Side-chain swaps in a nanobody against a TetR family regulator

The target is a TetR family transcriptional regulator C-terminal domain-containing protein from Streptosporangiales.

Target sequence: MPVAEVAELAARLVHAELREDRRRTLARYELALEATRRPELRALYDARGRHFRRTAVALLAAAGSNDPERHGDRLVAFAEGLMFYALAGAGAEPGLDDLRTAVRDFLNGVLR

Starting nanobody, numbered sequentially rather than by an antibody scheme: EVQLVESGGGLVQAGGSLRLSCVASGITSGLDFVAWYRQPPGNERDWVATILQEVTTYADSVKGRFTVSRDNAKNTLYLQMNSLEPEDTATYYCWDHDEKIWGQGTLVTVSS

Modelled complex:
Amino acid sequence: MPVAEVAELAARLVHAELREDRRRTLARYELALEATRRPELRALYDARGRHFRRTAVALLAAAGSNDPERHGDRLVAFAEGLMFYALAGAGAEPGLDDLRTAVRDFLNGVLR
Amino acid sequence: EVQLVESGGGLVQAGGSLRLSCVASGITSGLDFVAWYRQPPGNERDWVATILQEVTTYADSVKGRFTVSRDNAKNTLYLQMNSLEPEDTATYYCWDHDEKIWGQGTLVTVSS
């Protein structure tokens, strides 16, 4: 699958989380913090994190990564950083074109 | 055992339409990240269209003519092909990115 189309898929998923699932994403960050203090929530949070990671790994494999597990893990961290910075941090909310550029830059960096 | 079975291929005149189906069985992860590929006679397998969650993407050669869709209740992936051209002649395969399996393929022949 072309790298540009993998970037499109990832960018549109992040964009939807920022715009259409904003409250759910903020609640997920709140759950993340609670899970550090409440062991009974830890497994539930980790299970949801595995779903995002599985998707990211599959995206990097589709892009032709030679290490989809490692690169997928980094894509999750990158995407979470963008979302947290926009929703809870000091960053402006990125538009879809900004996200396309950011993800394409990421993919070009790890697929070298 | 996880299986993907394509159907709906056949012979069609240029300008015509076909709808392909891909029925999944034994899937526990759902059809979250699935795609259509095609292999023209004597050529490599080419990417056609992808669904990842609610996001769809298409190869430039099929944009505006092909529509990918999914019915999760039936574990079925669809490809609606309109305005078919002789260059669309290929064996069409469905692919599940999470399960990493191919279907057996269905042959589409578009005559001039």

Every structure here is modelled, and every verdict on binding is a prediction drawn from those models rather than a measurement.

What happens when the nanobody takes Leu52Lys and Thr56Ile, both in CDR2? Predicted binding is sharply reduced relative to the starting design, which remains the parent, the best design so far. In the parent, Leu52 rests against the target's Leu9, Leu13, Thr55 and Leu59, while the backbone of Thr56 hydrogen-bonds to target Arg12. The mutant cannot be placed reliably on the target. Burying a charged lysine among leucines is a plausible cause, though the two swaps are not separated.

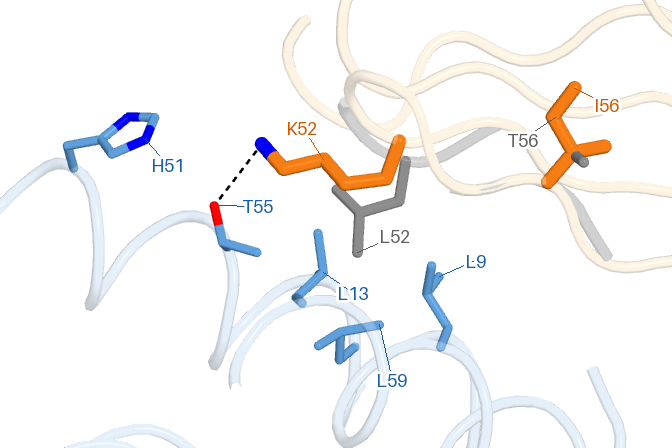
Leu52Lys and Thr56Ile, with old side chains in gray, new ones in orange, and target Leu9, Leu13, His51, Thr55 and Leu59 in blue. Throughout, dashed lines are the polar contacts of just the one model drawn; the text goes by what most predictions agree on, which may be fewer bonds.

How about Phe33Val in CDR1 together with Thr57Gly in CDR2? This mutant ranks far worse and has no dependable binding arrangement. The parent's Phe33 lies against target Leu9, Ala58 and Leu59, and its Thr57 against target Glu8 and Leu9. Valine is much shorter than phenylalanine and glycine has no side chain, so both swaps probably strip away packing around target Leu9.

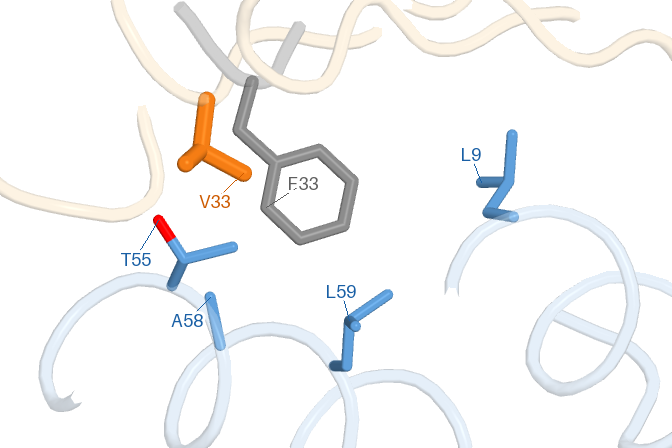
Phe33Val beside target Leu9, Thr55, Ala58 and Leu59.

Suppose we combine Thr50Leu in CDR2 with Asp98Glu in CDR3: what follows? The modelled interaction gets much weaker. In the parent, Thr50 touches target Met1 and Asp98 forms a salt bridge with target Arg54. Leucine adds bulk, and glutamate carries the same charge farther out. Either might disturb the fit, but the mutant's placement is too uncertain to tell.

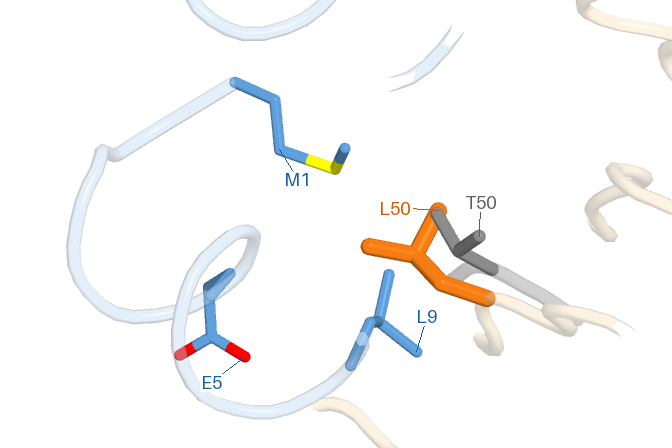
Thr50Leu near target Met1, Glu5 and Leu9.

Where do Phe33Tyr, Leu52Met and His97Leu, one swap in each CDR, leave the design? It comes out far behind in the prediction, without a settled position on the target. Tyrosine adds a hydroxyl to a ring that faces nonpolar target residues, methionine replaces a branched side chain with a flexible one, and leucine removes the ring that His97 lays against target Ala62. The blame cannot be divided among them.

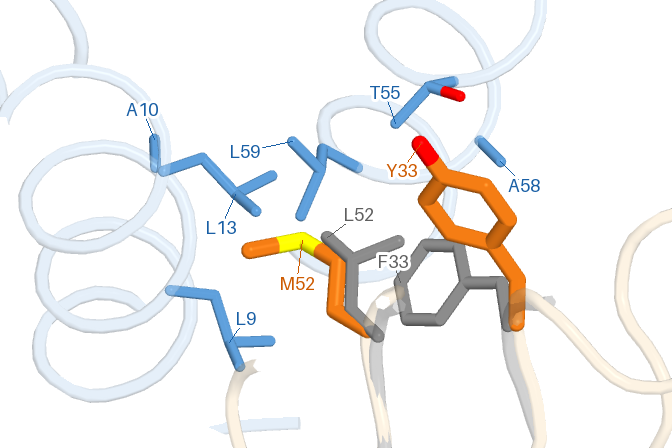
Leu52Met and Phe33Tyr laid onto the parent's pose, with target Leu9, Leu13, Ala58 and Leu59.

What would you expect from Phe33Leu with Gln53Glu? Predicted binding is greatly reduced, and no trustworthy complex emerges. Leucine keeps binder position 33 hydrophobic but lacks the broad face of a ring. Gln53, in CDR2, leans on target Leu13, so glutamate would put a charge beside a nonpolar side chain. Either change could account for the loss.

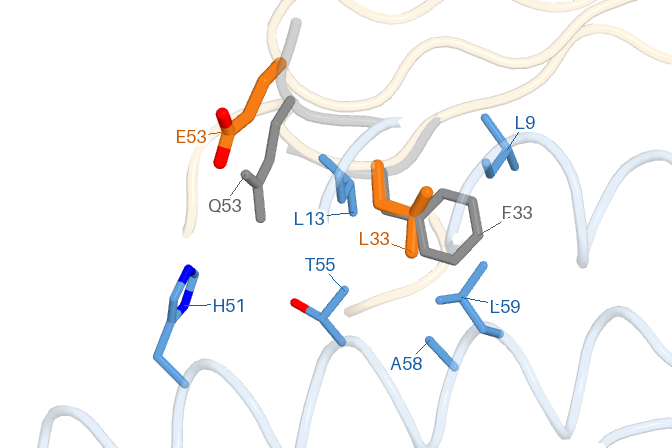
Phe33Leu and Gln53Glu laid onto the parent's pose, with target Leu9, Leu13, His51 and Leu59.

How does the pair Leu52Gly and Asp98Ala fare? It ranks far below the parent, with its docking left unresolved. Glycine deletes the side chain that sits among target Leu9, Leu13 and Leu59, and alanine removes the charge that pairs with target Arg54. Hydrophobic packing and a salt bridge are given up together, so this mutant alone cannot say which matters more.

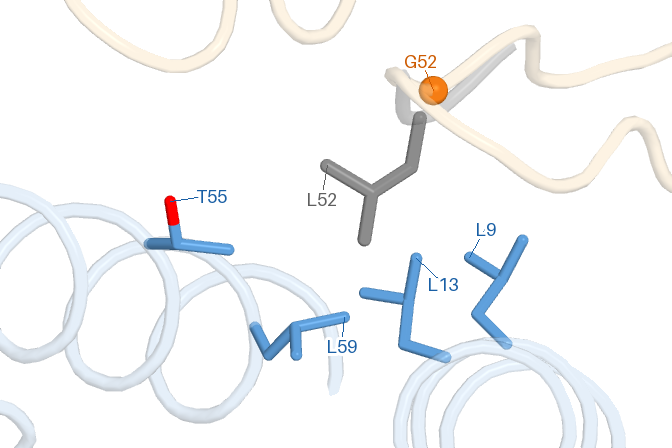
Leu52Gly laid onto the parent's pose, among target Leu9, Leu13, Thr55 and Leu59.

And what does Asp98Asn do by itself? Predicted binding is essentially unchanged, and the parent is kept. Asparagine has nearly the shape of aspartate but no charge, and the salt bridge gives way to a light brush with target Arg54 and Ala58. The bridge therefore seems to be worth little, which points toward Leu52Gly as the costlier swap in the previous mutant.

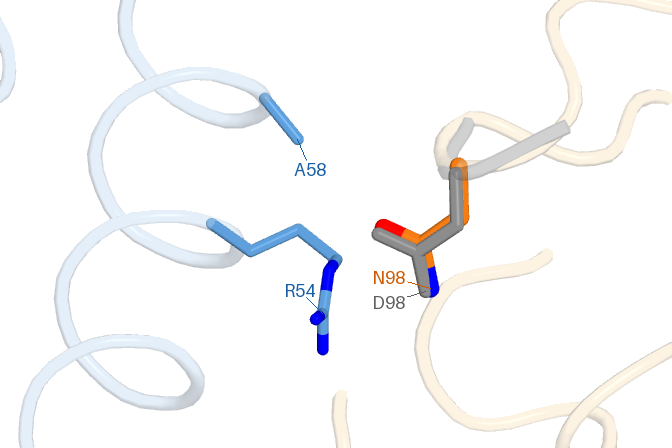
Asp98Asn next to target Arg54 and Ala58.

What about His97Tyr in CDR3? Predicted binding is improved, and this mutant becomes the parent. Histidine meets only target Ala62, whereas tyrosine keeps that contact and also reaches target Met1. Nearby, the binder's Phe33 now touches Met1, and its framework Tyr37 hydrogen-bonds to the Met1 backbone. A close approach of like charges, binder Asp60 and target Glu5, also disappears. The larger ring appears to help seat the start of the target chain against the nanobody.

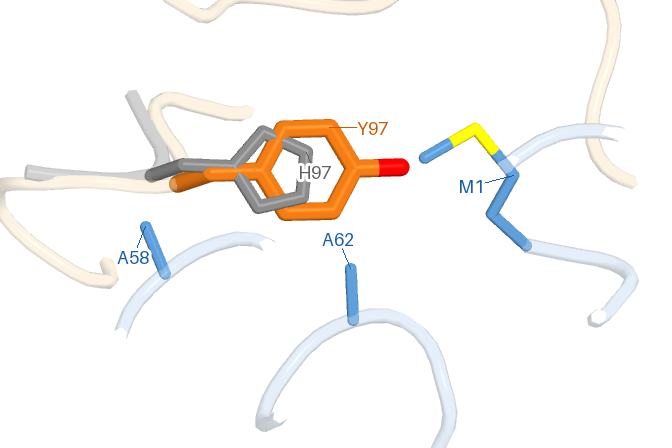
His97Tyr with target Met1, Ala58 and Ala62.

With Tyr97 in place, what comes of Phe33Pro, Thr57Val and Glu99Asp? The modelled interaction gets far weaker. Pro33 touches target Thr55 and Leu59 but gives up phenylalanine's contacts with Met1, Leu9 and Ala58. The binder's Leu52 comes away from target Leu9 and Leu59, and its Tyr37 loses the hydrogen bond. Val57 adds target Glu5 and Tyr97 adds target Ala58, without making up the difference, while residue 99 in CDR3 has no lasting contact in either form. The pattern suggests that proline unsettles the hydrophobic center.

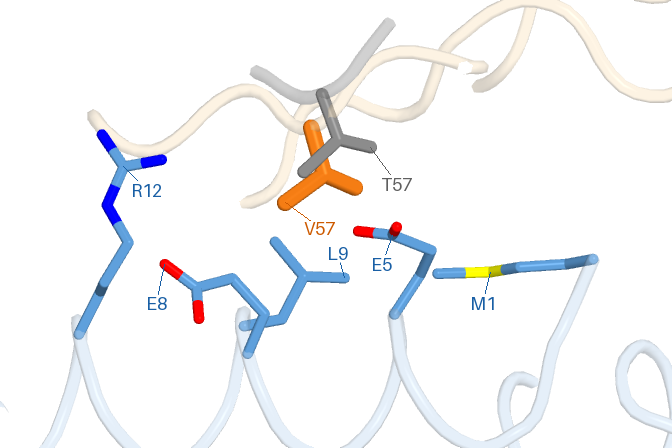
Thr57Val near target Glu5, Glu8, Leu9 and Arg12.

How does Tyr97Met compare with the parent? It falls far behind in the prediction, and the nanobody no longer docks convincingly. Methionine is long and hydrophobic, but it is also flexible. Since this is the only swap, a reasonable inference is that spanning target Met1 and Ala62 calls for a flat, rigid ring.

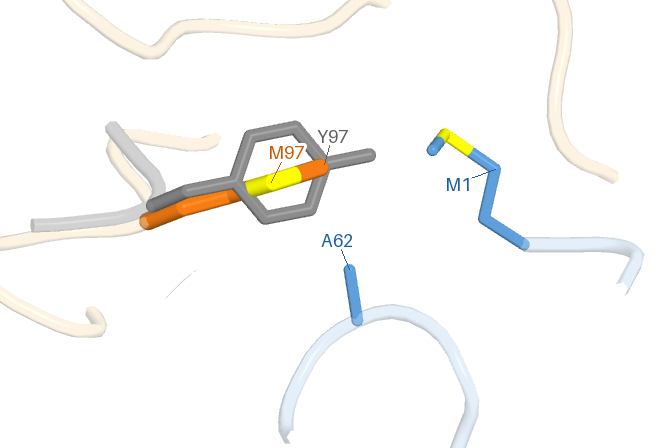
Tyr97Met beside target Met1 and Ala62.

What does Thr57Val contribute on its own? The mutant ranks about level with the parent and is not carried forward. Valine matches threonine's branched shape with a methyl in place of the hydroxyl, keeping the contacts with target Glu8 and Leu9 and adding Glu5. The hydroxyl looks dispensable, and an extra contact need not mean stronger predicted binding.

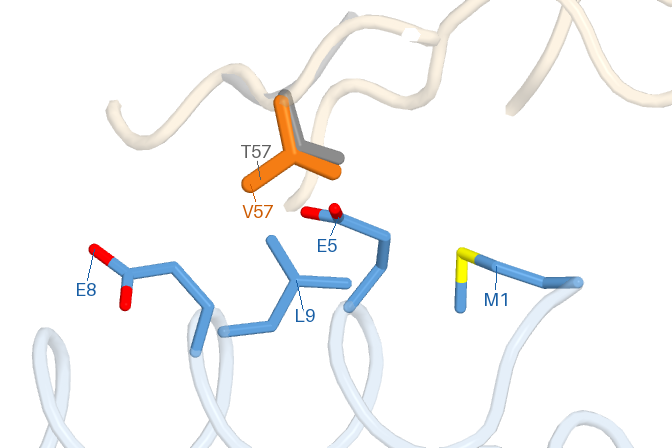
Thr57Val with target Met1, Glu5, Glu8 and Leu9.

What if Tyr58Pro in CDR2 accompanies Tyr97Asn? Predicted binding is reduced by a wide margin, with no clear way of sitting on the target. The parent's Tyr58 only grazes target Glu5, but proline could distort the binder's backbone there. Asparagine, small and polar, is unlikely to cover target Met1 and Ala62 as Tyr97 does. Both swaps may contribute.

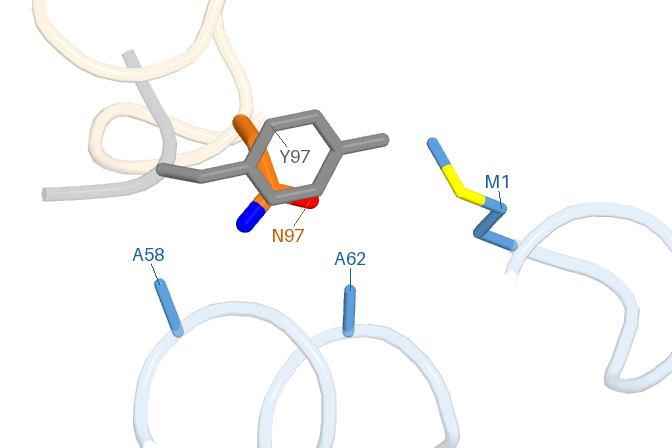
Tyr97Asn near target Met1, Ala58 and Ala62.

Where would you place a mutant carrying Phe33Pro, Gln53Tyr and Glu99Asp? It ranks much worse. Pro33 touches only target Thr55, abandoning Met1, Leu9, Ala58 and Leu59, and the binder's Leu52 also loses Leu59. Tyr97 picks up target Ala58 and Leu59, apparently without replacing the missing ring. Tyr53 meets target Leu13 just as glutamine does, and Asp99 makes no steady contact, so suspicion again falls on proline.

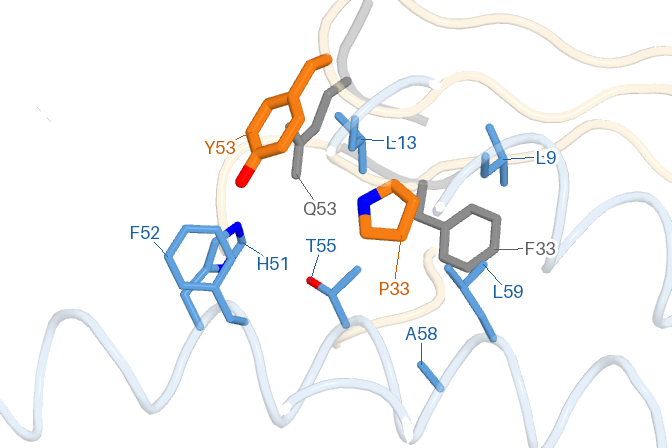
Phe33Pro and Gln53Tyr with target Leu9, Leu13, Thr55, Ala58 and Leu59.

What is the effect of Phe33Arg, Val55Phe and Asp98Asn together? The modelled interaction is much weaker, and the complex is too uncertain to read. Arginine would bring a charge into the nonpolar patch under Phe33. Val55, in CDR2, fits against target Leu9 and Arg12, where phenylalanine may be too bulky. Asp98 only skims target Arg54 and Ala58 in this parent, and its swap made little difference earlier, so it is the least likely cause.

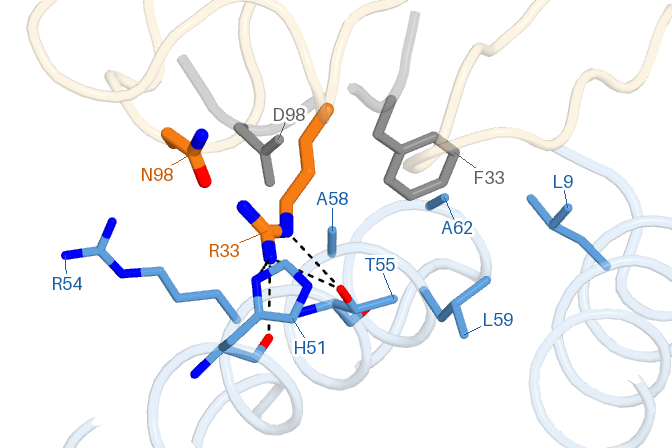
Phe33Arg and Asp98Asn with target Leu9, Arg54, Ala58 and Leu59.

How do two leucines, Phe33Leu and Thr57Leu, work out? They leave the design far behind in the prediction, lacking a credible placement. Both mutants containing Leu33 have now done badly, which suggests that hydrophobicity alone is not enough there. Still, the longer side chain at binder position 57 might also crowd target Glu8 and Leu9.

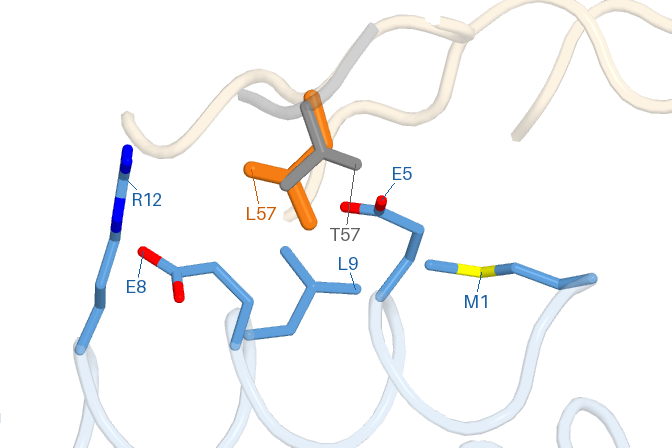
Thr57Leu near target Glu5, Glu8, Leu9 and Arg12.

What happens with Glu99Asp alone? Predicted binding is about unchanged, so the parent stays. Neither acidic side chain holds a contact with the target. Now recall the mutant that combined Phe33Pro, Thr57Val and Glu99Asp. The latter two swaps are each neutral on this same parent, leaving Phe33Pro as the likely source of that large loss.

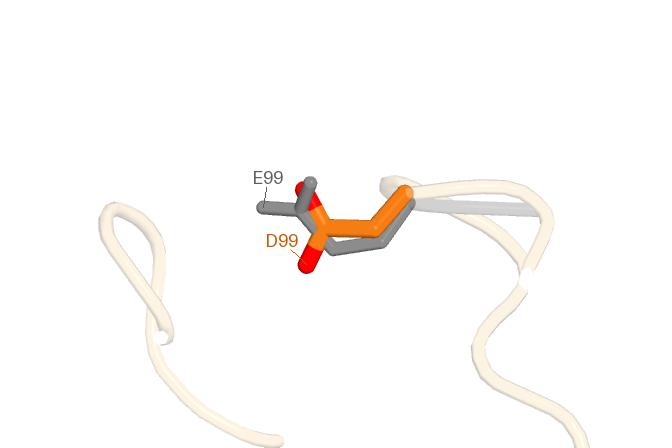
Glu99Asp, with no target residue close enough to be drawn.

What do you make of Val55Ile paired with Asp98Asn? The mutant comes out ahead in the prediction, and both swaps pass into the new parent. Isoleucine keeps valine's contacts with target Leu9 and Arg12 and extends to Leu13, although binder Gln53 eases off Leu13 and binder Thr57 off target Glu8. Asn98 merely brushes target Arg54 and Ala58, as aspartate does. Because Asp98Asn was neutral in the starting design, the gain probably comes from isoleucine's slightly longer reach.

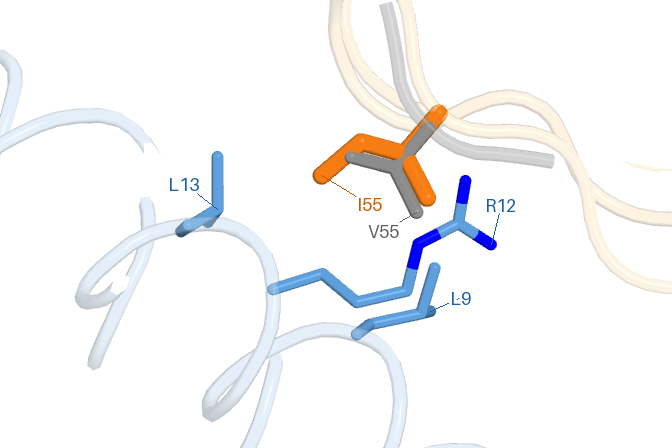
Val55Ile beside target Leu9, Arg12 and Leu13.

How does this parent respond to Asp32Trp, Gln53Tyr and Thr57Val? The modelled interaction gets stronger, and all three swaps are carried forward. In CDR1, Asp32 hardly reaches target His51, whereas Trp32 lies across target Arg54, Thr55 and Ala58. Gln53 makes only glancing contacts, but Tyr53 presses against target His51 and Thr55 and hydrogen-bonds to the latter. Val57 keeps target Leu9 and regains Glu8. Meanwhile binder Phe33 trades target Met1 for Ala62, and binder Leu52 lets go of Thr55. Thr57Val was neutral on an earlier parent, so the new rings are the likelier contributors, though neither is tested alone.

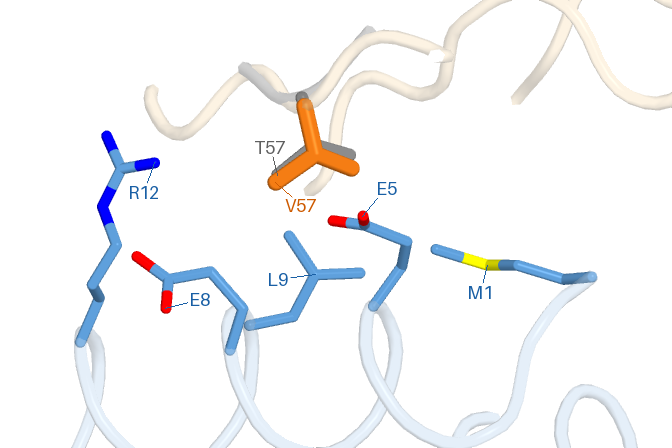
Thr57Val among target Met1, Glu5, Glu8, Leu9 and Arg12.

And what does Tyr97Ile do? Predicted binding is heavily reduced, no reliable complex is found, and the parent keeps its tyrosine. Isoleucine is hydrophobic but shorter and branched near the backbone, so it probably cannot lie across target Met1 and Ala62. As with methionine, a nonpolar side chain without a ring seems a poor substitute.

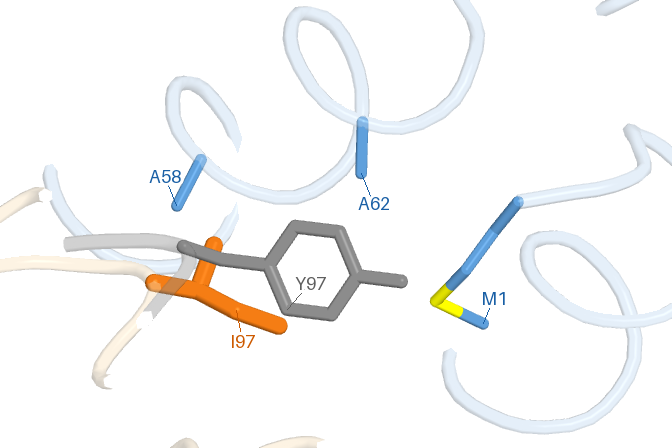
Tyr97Ile next to target Met1, Ala58 and Ala62.

The best design overall carries Asp32Trp, Gln53Tyr, Val55Ile, Thr57Val, His97Tyr and Asp98Asn. It ranks far better than the starting nanobody, and its interface is predicted with confidence.

Final sequence: EVQLVESGGGLVQAGGSLRLSCVASGITSGLWFVAWYRQPPGNERDWVATILYEITVYADSVKGRFTVSRDNAKNTLYLQMNSLEPEDTATYYCWDYNEKIWGQGTLVTVSS

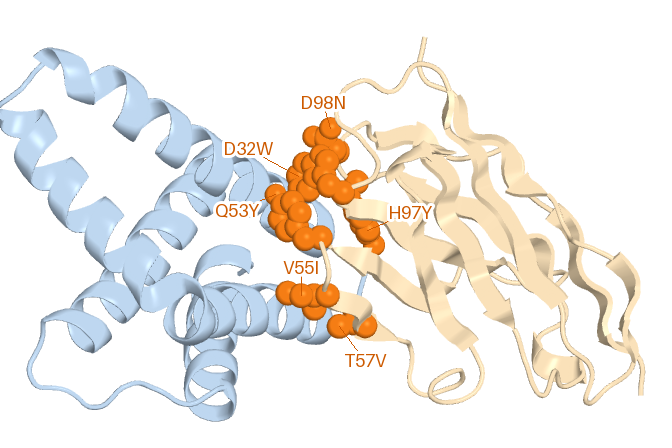
The whole final complex, with the target in pale blue, the binder in pale orange and the side chains that differ from the start as orange spheres.

So what does this target want from a binder? The predictions favor well-fitted nonpolar cover over the helical surface formed by its Leu9, Leu13, Ala58, Leu59 and Ala62. On the nanobody, that means phenylalanine at 33, leucine at 52 and a branched hydrophobic residue, preferably isoleucine, at 55. The clearest single preference is for tyrosine at 97, spanning target Met1 and Ala62. The evidence at 33 and 52 is less direct: every mutant altering them ranks far worse, but each also carries other swaps.

Around that center, the predictions favor the combination of binder Trp32 and Tyr53, whose rings cover the target helix from His51 to Ala58. The best design also keeps its Tyr37, Trp47 and Thr50 against the start of the target chain, along with the backbone hydrogen bond from its Thr56 to target Arg12. There is some freedom elsewhere in the binder: threonine or valine at 57, aspartate or asparagine at 98, and either acid at 99.

The predictions argue against replacing the ring at binder position 97 with an aliphatic chain, against proline at 33 and, more tentatively, against shrinking or charging 33 or 52. On this target, they reward matching the shape of the hydrophobic surface more than keeping a salt bridge to its Arg54.